An acidic protein surface poses an awkward problem for a binder. Its carboxylates are comfortable in water, and covering them is costly unless they receive hydrogen bonds or positive charges in return. The site considered here, on a DUF3240 domain-containing protein from Halothiobacillus, mixed acidic and nonpolar side chains across two helical segments and an adjoining loop.

Target sequence: MTPNAVRLDLISPRELEADLTDWLTEHQPEAPLLVTHVNGHNDASRPMTIAEQVAGTLPLIRLSLTTNEETARRLLASLATDYAGSGVRWSMWPVETGRV

Starting nanobody: QVQLQESGGGLVQAGGSLRLSCAASGHTSSIRAMGWFRQAPGKEREFVGAIIIGSGYTSYADSVKDRFTISRDNAKNTVYLEMNNLKPEDTAVYYCAALPESRYGPFRLSRYGYWGQGTQVTVSS

Co-folded model of the target and the binder:
Amino acid sequence: MTPNAVRLDLISPRELEADLTDWLTEHQPEAPLLVTHVNGHNDASRPMTIAEQVAGTLPLIRLSLTTNEETARRLLASLATDYAGSGVRWSMWPVETGRV
Amino acid sequence: QVQLQESGGGLVQAGGSLRLSCAASGHTSSIRAMGWFRQAPGKEREFVGAIIIGSGYTSYADSVKDRFTISRDNAKNTVYLEMNNLKPEDTAVYYCAALPESRYGPFRLSRYGYWGQGTQVTVSS
């Protein structure tokens, strides 16, 4: 049984993909990490380049992992310390998880 | 190891501009980020801004946001701090620092392992 399982999503400027992936792997080496490339609308994570202003979108990534709430809270505290001012946003929600 | 040398400090009038340089030498392939920090007389050293070497991503302290810009010249292993619209409260010794690849926290003073000697910036009113 995996009580208090949560899905943790981090939304980041794409430039930080390698750094955050390495950081997450270091802090959670056993947790599978999913990386999704997305385009942000109405996003203020960082100033847009001229090309991005013309396109109307900001290139972002979504980093997703499933863990328990206590671990997620510890990760967020460490992230806030290690990457303050980076424009990384987070959300978490409870999930039921399993394997077939 | 890594040696850092700052240059470009000096005296400037309020509202003026100045560009600091930090030349890195030695094992520069082992650097994750380079940062600028400053220390005013009687105050603690504080974060100004940093660049993550691999991605080029930059971030700044709120007090200098929109006035200071960090850029990098890959060919010279040099990082610059362009300071615009300078104010008397920007007066400080400015330090260049490097974050080794073995560490994280590019926006935290306590994580930096290599430091330059500092360069004085004085902004007169």

All structures and outcomes came from computer prediction and comparison of the modelled interfaces, not from measurement. Numbering runs sequentially along each chain rather than following an antibody scheme. Every change was made in the binder, and each variant was built on, and compared with, the best design so far.

The first variant was Y57H + F107E. In CDR2, Y57 had rested against target P13, E15 and L16 and hydrogen-bonded to the backbone of target S86, which F107 in CDR3 also touched. The variant came out behind in the prediction and could not be placed reliably. Trading nonpolar surface for a carboxylate near an acidic site may have been costly.

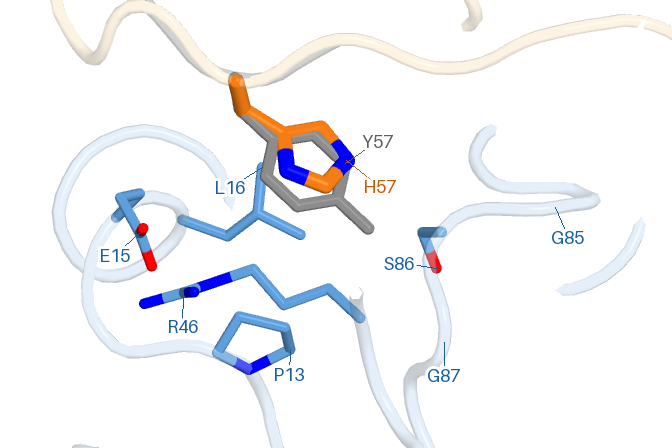
Y57H overlaid on the earlier pose near target P13, E15, L16 and S86, with the old side chain gray, the new one orange and target residues blue. Dashes in these pictures mark polar contacts in a single prediction; some don't hold up in repeat predictions, and the text doesn't count them.

I52N + Y57M replaced the same tyrosine and an isoleucine that grazed target L16, D19 and Y83. This pair fell behind, with its placement uncertain. Flexible methionine may have been a poor substitute for a flat ring.

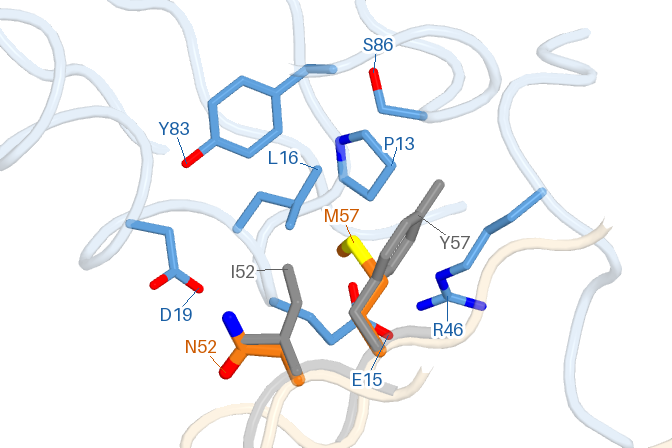
I52N + Y57M overlaid on the earlier pose near target P13, E15, L16 and D19.

R108H + R111L exchanged two CDR3 arginines, the first lying against target T81 and the second forming a salt bridge with target D82. The prediction put it behind, without a dependable pose. Losing positive charge beside an acidic surface was a plausible cause.

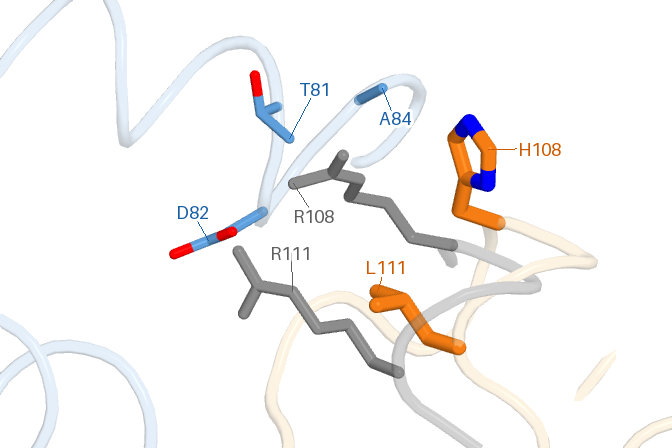
R108H + R111L near target T81, D82 and A84.

In P106Y + R108T, the outgoing proline had touched target Y83, and the arginine target T81. The result was about level with the start, which was retained. The pose was too uncertain for contacts to explain this.

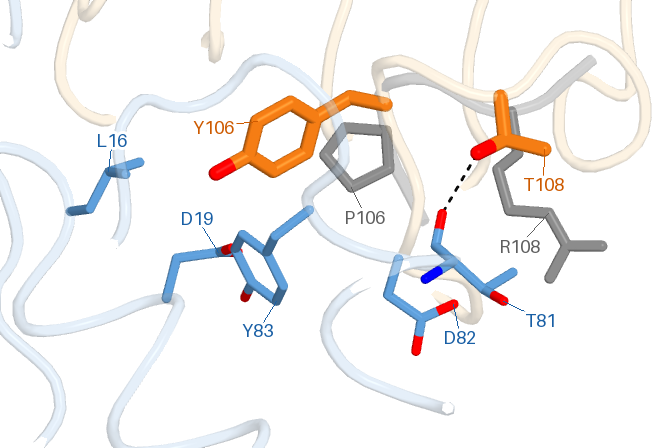
P106Y + R108T near target T81, D82 and Y83.

Y104T + R108N replaced that arginine along with a tyrosine lying against target W23 and E26. It came out far ahead in the prediction and became the best design so far. T104 touched target D22 and W23 and hydrogen-bonded to E26, while N108 met target T81 and hydrogen-bonded to D82. Binder R32 added a salt bridge to target D22, binder R111 switched from target D82 to E26, and binder F107 made a backbone-to-backbone hydrogen bond with target D82. Shorter polar side chains probably let the loop settle closer, though neither change could be credited alone.

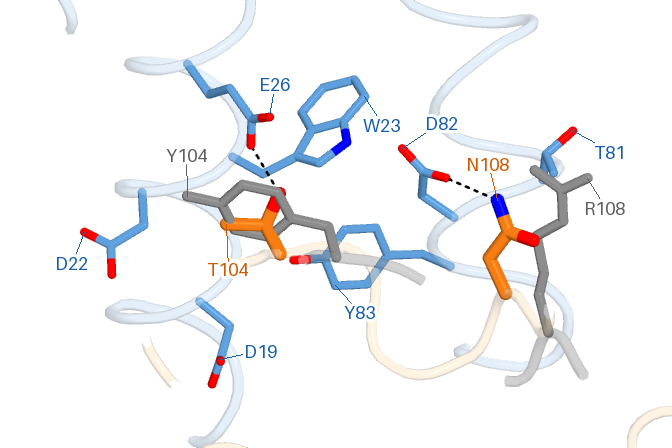
Y104T + R108N near target D22, W23, E26, T81 and D82.

Y57F + P106A removed the hydroxyl from the tyrosine bonded to target S86 and replaced the proline beside target Y83. This variant came out ahead and was carried forward. F57 lost the hydrogen bond but still covered target P13, E15 and L16, while A106 only brushed target D82 and Y83. The backbone of binder G105 gained a hydrogen bond to target Y83, perhaps because removing proline freed the loop.

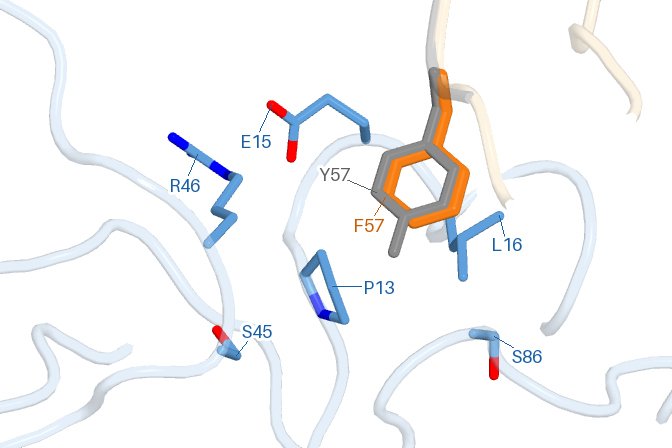
Y57F near target P13, E15, L16 and S86.

I52L + F57L put leucines in place of the isoleucine touching target D19 and the ring over target P13, E15 and L16. The pair finished behind. L52 still met D19, but L57 no longer reached P13. Binder S55 lost its hydrogen bond to the target E15 backbone, and binder R111 its salt bridge. Leucine may have been too small to span the patch.

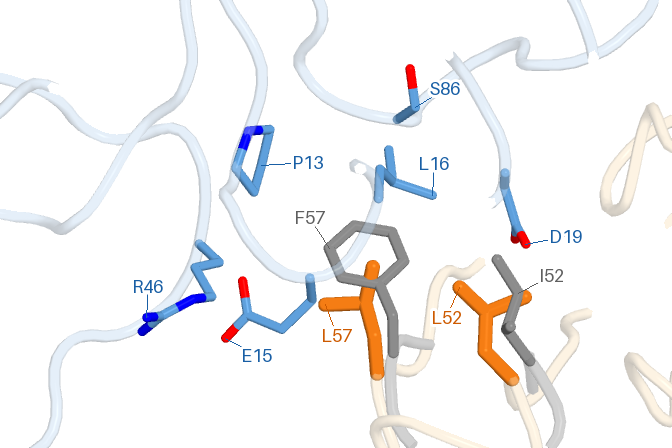
I52L + F57L near target P13, E15, L16 and D19.

A106F + R111S changed the alanine skimming target D82 and Y83 and the arginine paired with target E26. It came out far behind in the prediction, with no trustworthy placement. The loss of the charge pair was one possible reason.

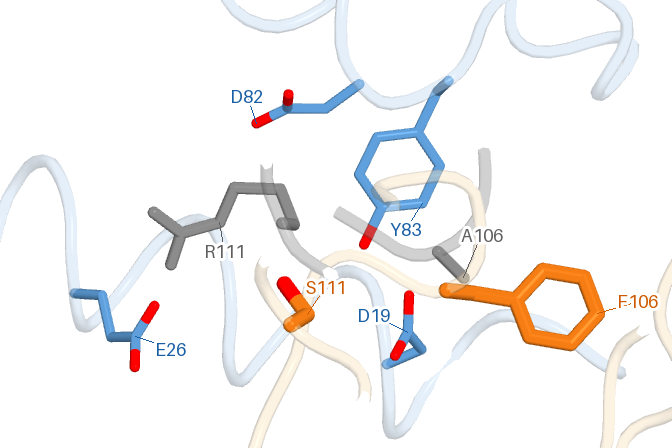
A106F + R111S near target E26, D82 and Y83.

R32L + N108S concerned the CDR1 arginine bridging target D19 and D22 and the asparagine bonded to target D82. The prediction left this variant far behind, its position unresolved. Leucine could not compensate carboxylates, and serine may have been too short to stand in for asparagine.

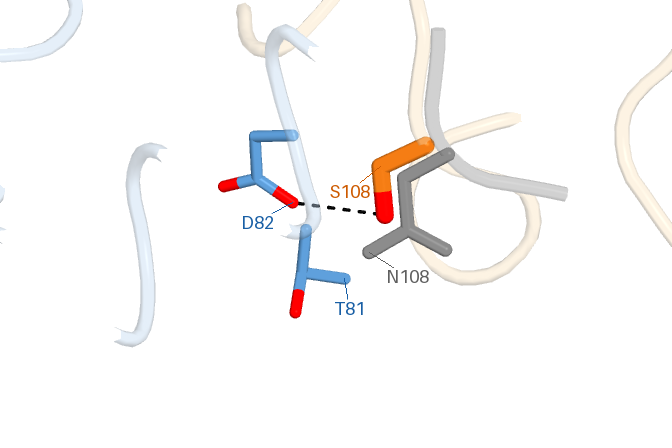
N108S near target T81 and D82.

F57Y + T104G restored the hydroxyl on the ring over target P13, E15 and L16 and removed the side chain bonded to target E26. The variant dropped far behind, and no clear pose emerged. Since Y57 had worked alongside T104 earlier, glycine was the likelier cause.

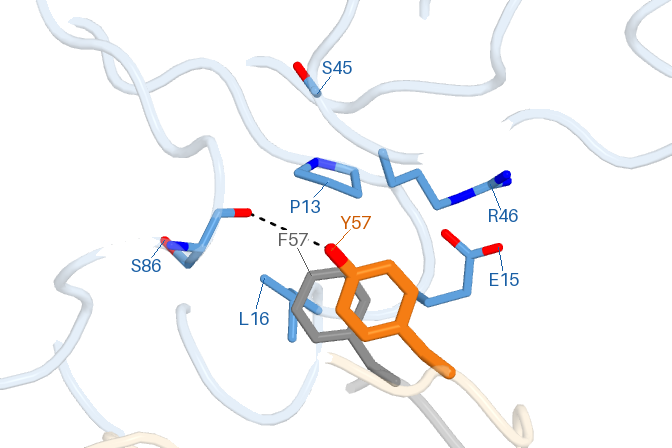
F57Y near target P13, E15, L16 and S86.

S59P + T104E replaced that threonine and a serine hydrogen-bonded to the backbone of target G85. It too landed far behind, without a credible pose. Glutamate may have been repelled by target D22 and E26, and proline could have distorted the binder's strand.

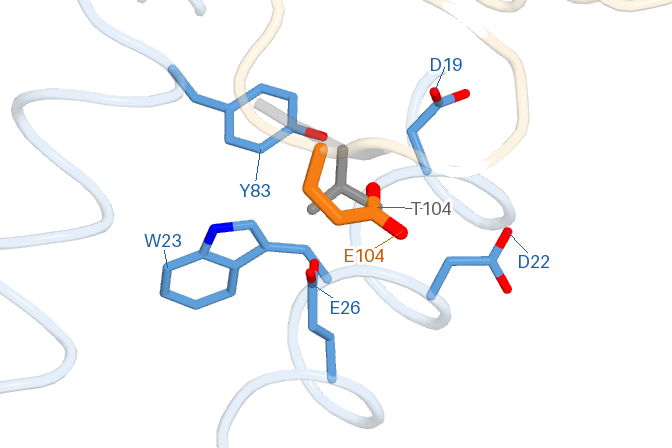
T104E overlaid on the earlier pose near target D22, W23 and E26.

G105Y + F107N altered two backbone-bonded residues: the glycine was linked to target Y83, and the phenylalanine to target D82, while also touching Y83 and S86. The variant came out far behind and could not be positioned with confidence. A bulky ring at 105 may have prevented the backbone's close approach.

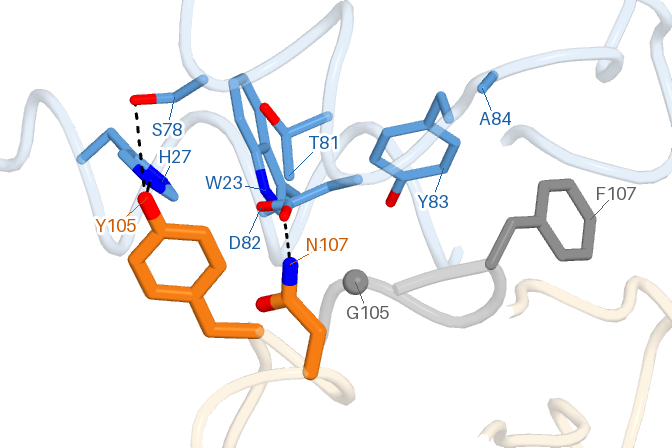
G105Y + F107N near target W23, D82, Y83 and A84.

F57S + N108W exchanged the ring over target P13, E15 and L16 and the amide beside target T81 and D82. The prediction placed it far behind, with a doubtful pose. Serine presumably left the patch uncovered, while tryptophan may have crowded the helix.

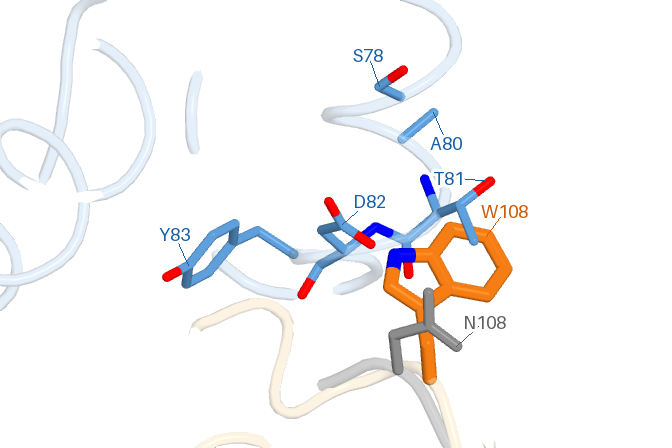
N108W overlaid on the earlier pose near target T81, D82 and Y83.

A106N + F107S replaced the alanine in light contact with target D82 and Y83 and the phenylalanine against target Y83 and S86. It came out ahead in the prediction and became the best design so far. N106 lay against target Y83 and bonded backbone to backbone with D82. S107 kept its own backbone link to D82 and hydrogen-bonded to the target backbone from T81 through A84. Binder framework residue F47 now touched target A84, although binder S59 lost its bond to target G85. A small hydroxyl probably suited the helix end, where backbone groups lack their usual partners.

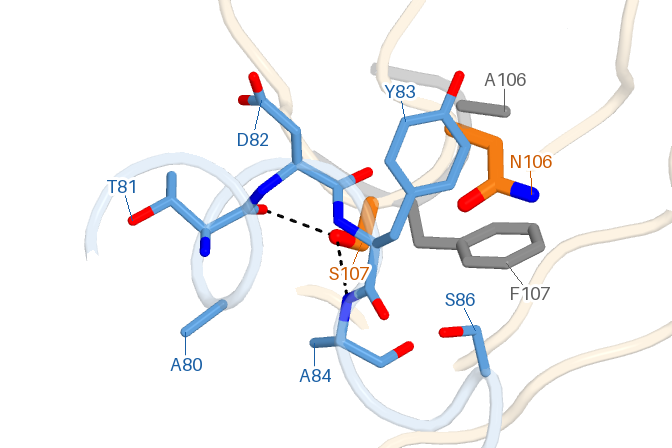
A106N + F107S near target T81, D82, Y83 and A84.

T104S + G105D changed the threonine against target D22, W23 and E26 and the glycine bonded to target Y83. This pair fell far behind. The binder shifted, and neither new residue held a consistent contact. Binder N106 left target D82 and Y83, and binder R32 moved from target D22 toward W23 and E26. Aspartate may have brought both crowding and repulsion.

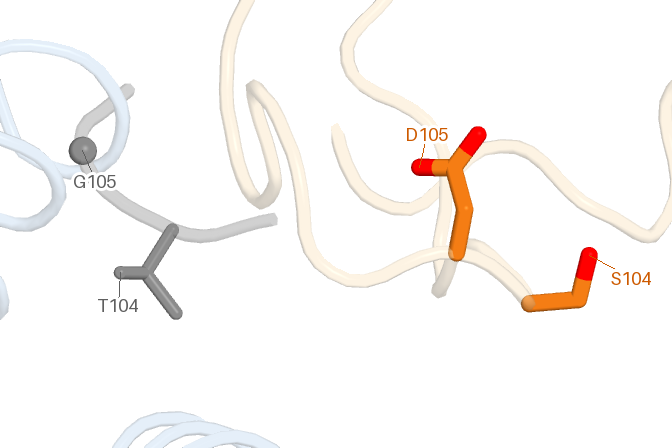
T104S + G105D, with the earlier binder overlaid on the variant's pose.

G105S + R111F replaced the same glycine and the arginine paired with target E26. Again the variant came out far behind, with no reliable placement. Even serine may have been too large at 105, but the lost salt bridge could equally have been responsible.

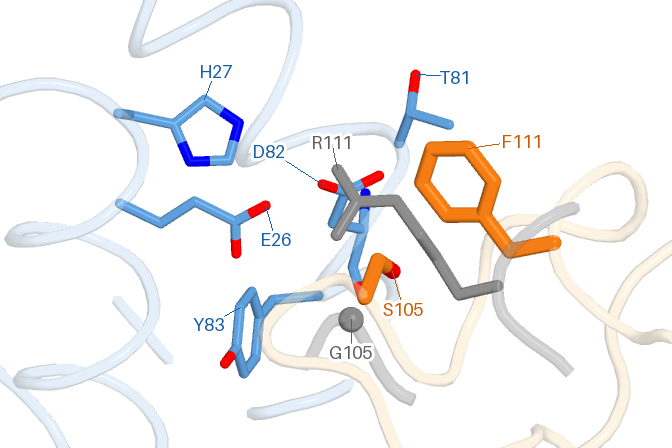
G105S + R111F near target E26, D82 and Y83.

S59G + T104V changed the serine now resting on target S86 and the threonine bonded to target E26. In the prediction it ended far behind. V104 retained only target W23, G59 just grazed target G85, and binder F47 lost target A84. Valine resembles threonine in shape, so the missing hydroxyl probably mattered, though the glycine may have contributed.

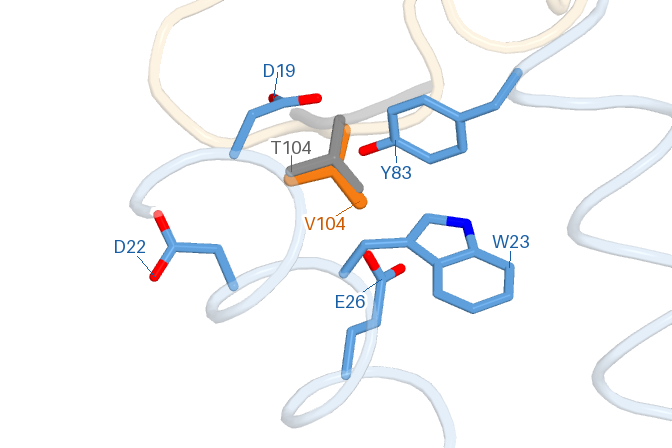
T104V near target D22, W23 and E26.

The best design overall carried Y57F + Y104T + P106N + F107S + R108N. It came out far ahead of the start in the prediction, with a confidently modelled interface.

Final nanobody: QVQLQESGGGLVQAGGSLRLSCAASGHTSSIRAMGWFRQAPGKEREFVGAIIIGSGFTSYADSVKDRFTISRDNAKNTVYLEMNNLKPEDTAVYYCAALPESRTGNSNLSRYGYWGQGTQVTVSS

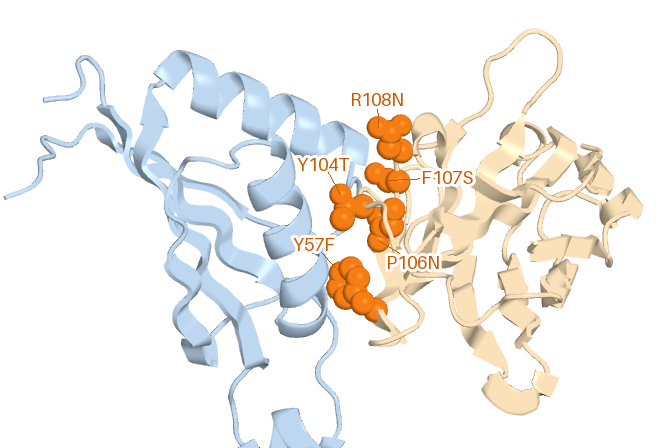
The final complex, with the target pale blue, the binder pale orange and side chains that differ from the start as orange spheres.

Because changes came in pairs, the preferences at individual positions remained inferences. Along the target's acidic helix, the predictions favored binder arginines at 32, facing D19 and D22, and at 111, facing E26. They also favored threonine at 104, which offered a hydroxyl to target E26 and nonpolar contact to W23. The patch at target P13, E15 and L16 was best served by a six-membered aromatic ring at binder 57, supported by I52 and S55.

Around target T81 to A84, the predictions favored a compact CDR3 rich in hydrogen bonds: glycine at 105, asparagine at 106, serine at 107 and asparagine at 108. They argued against adding acidic residues to this loop, giving 105 a side chain, shrinking the ring at 57, or giving up the arginines at 32 and 111.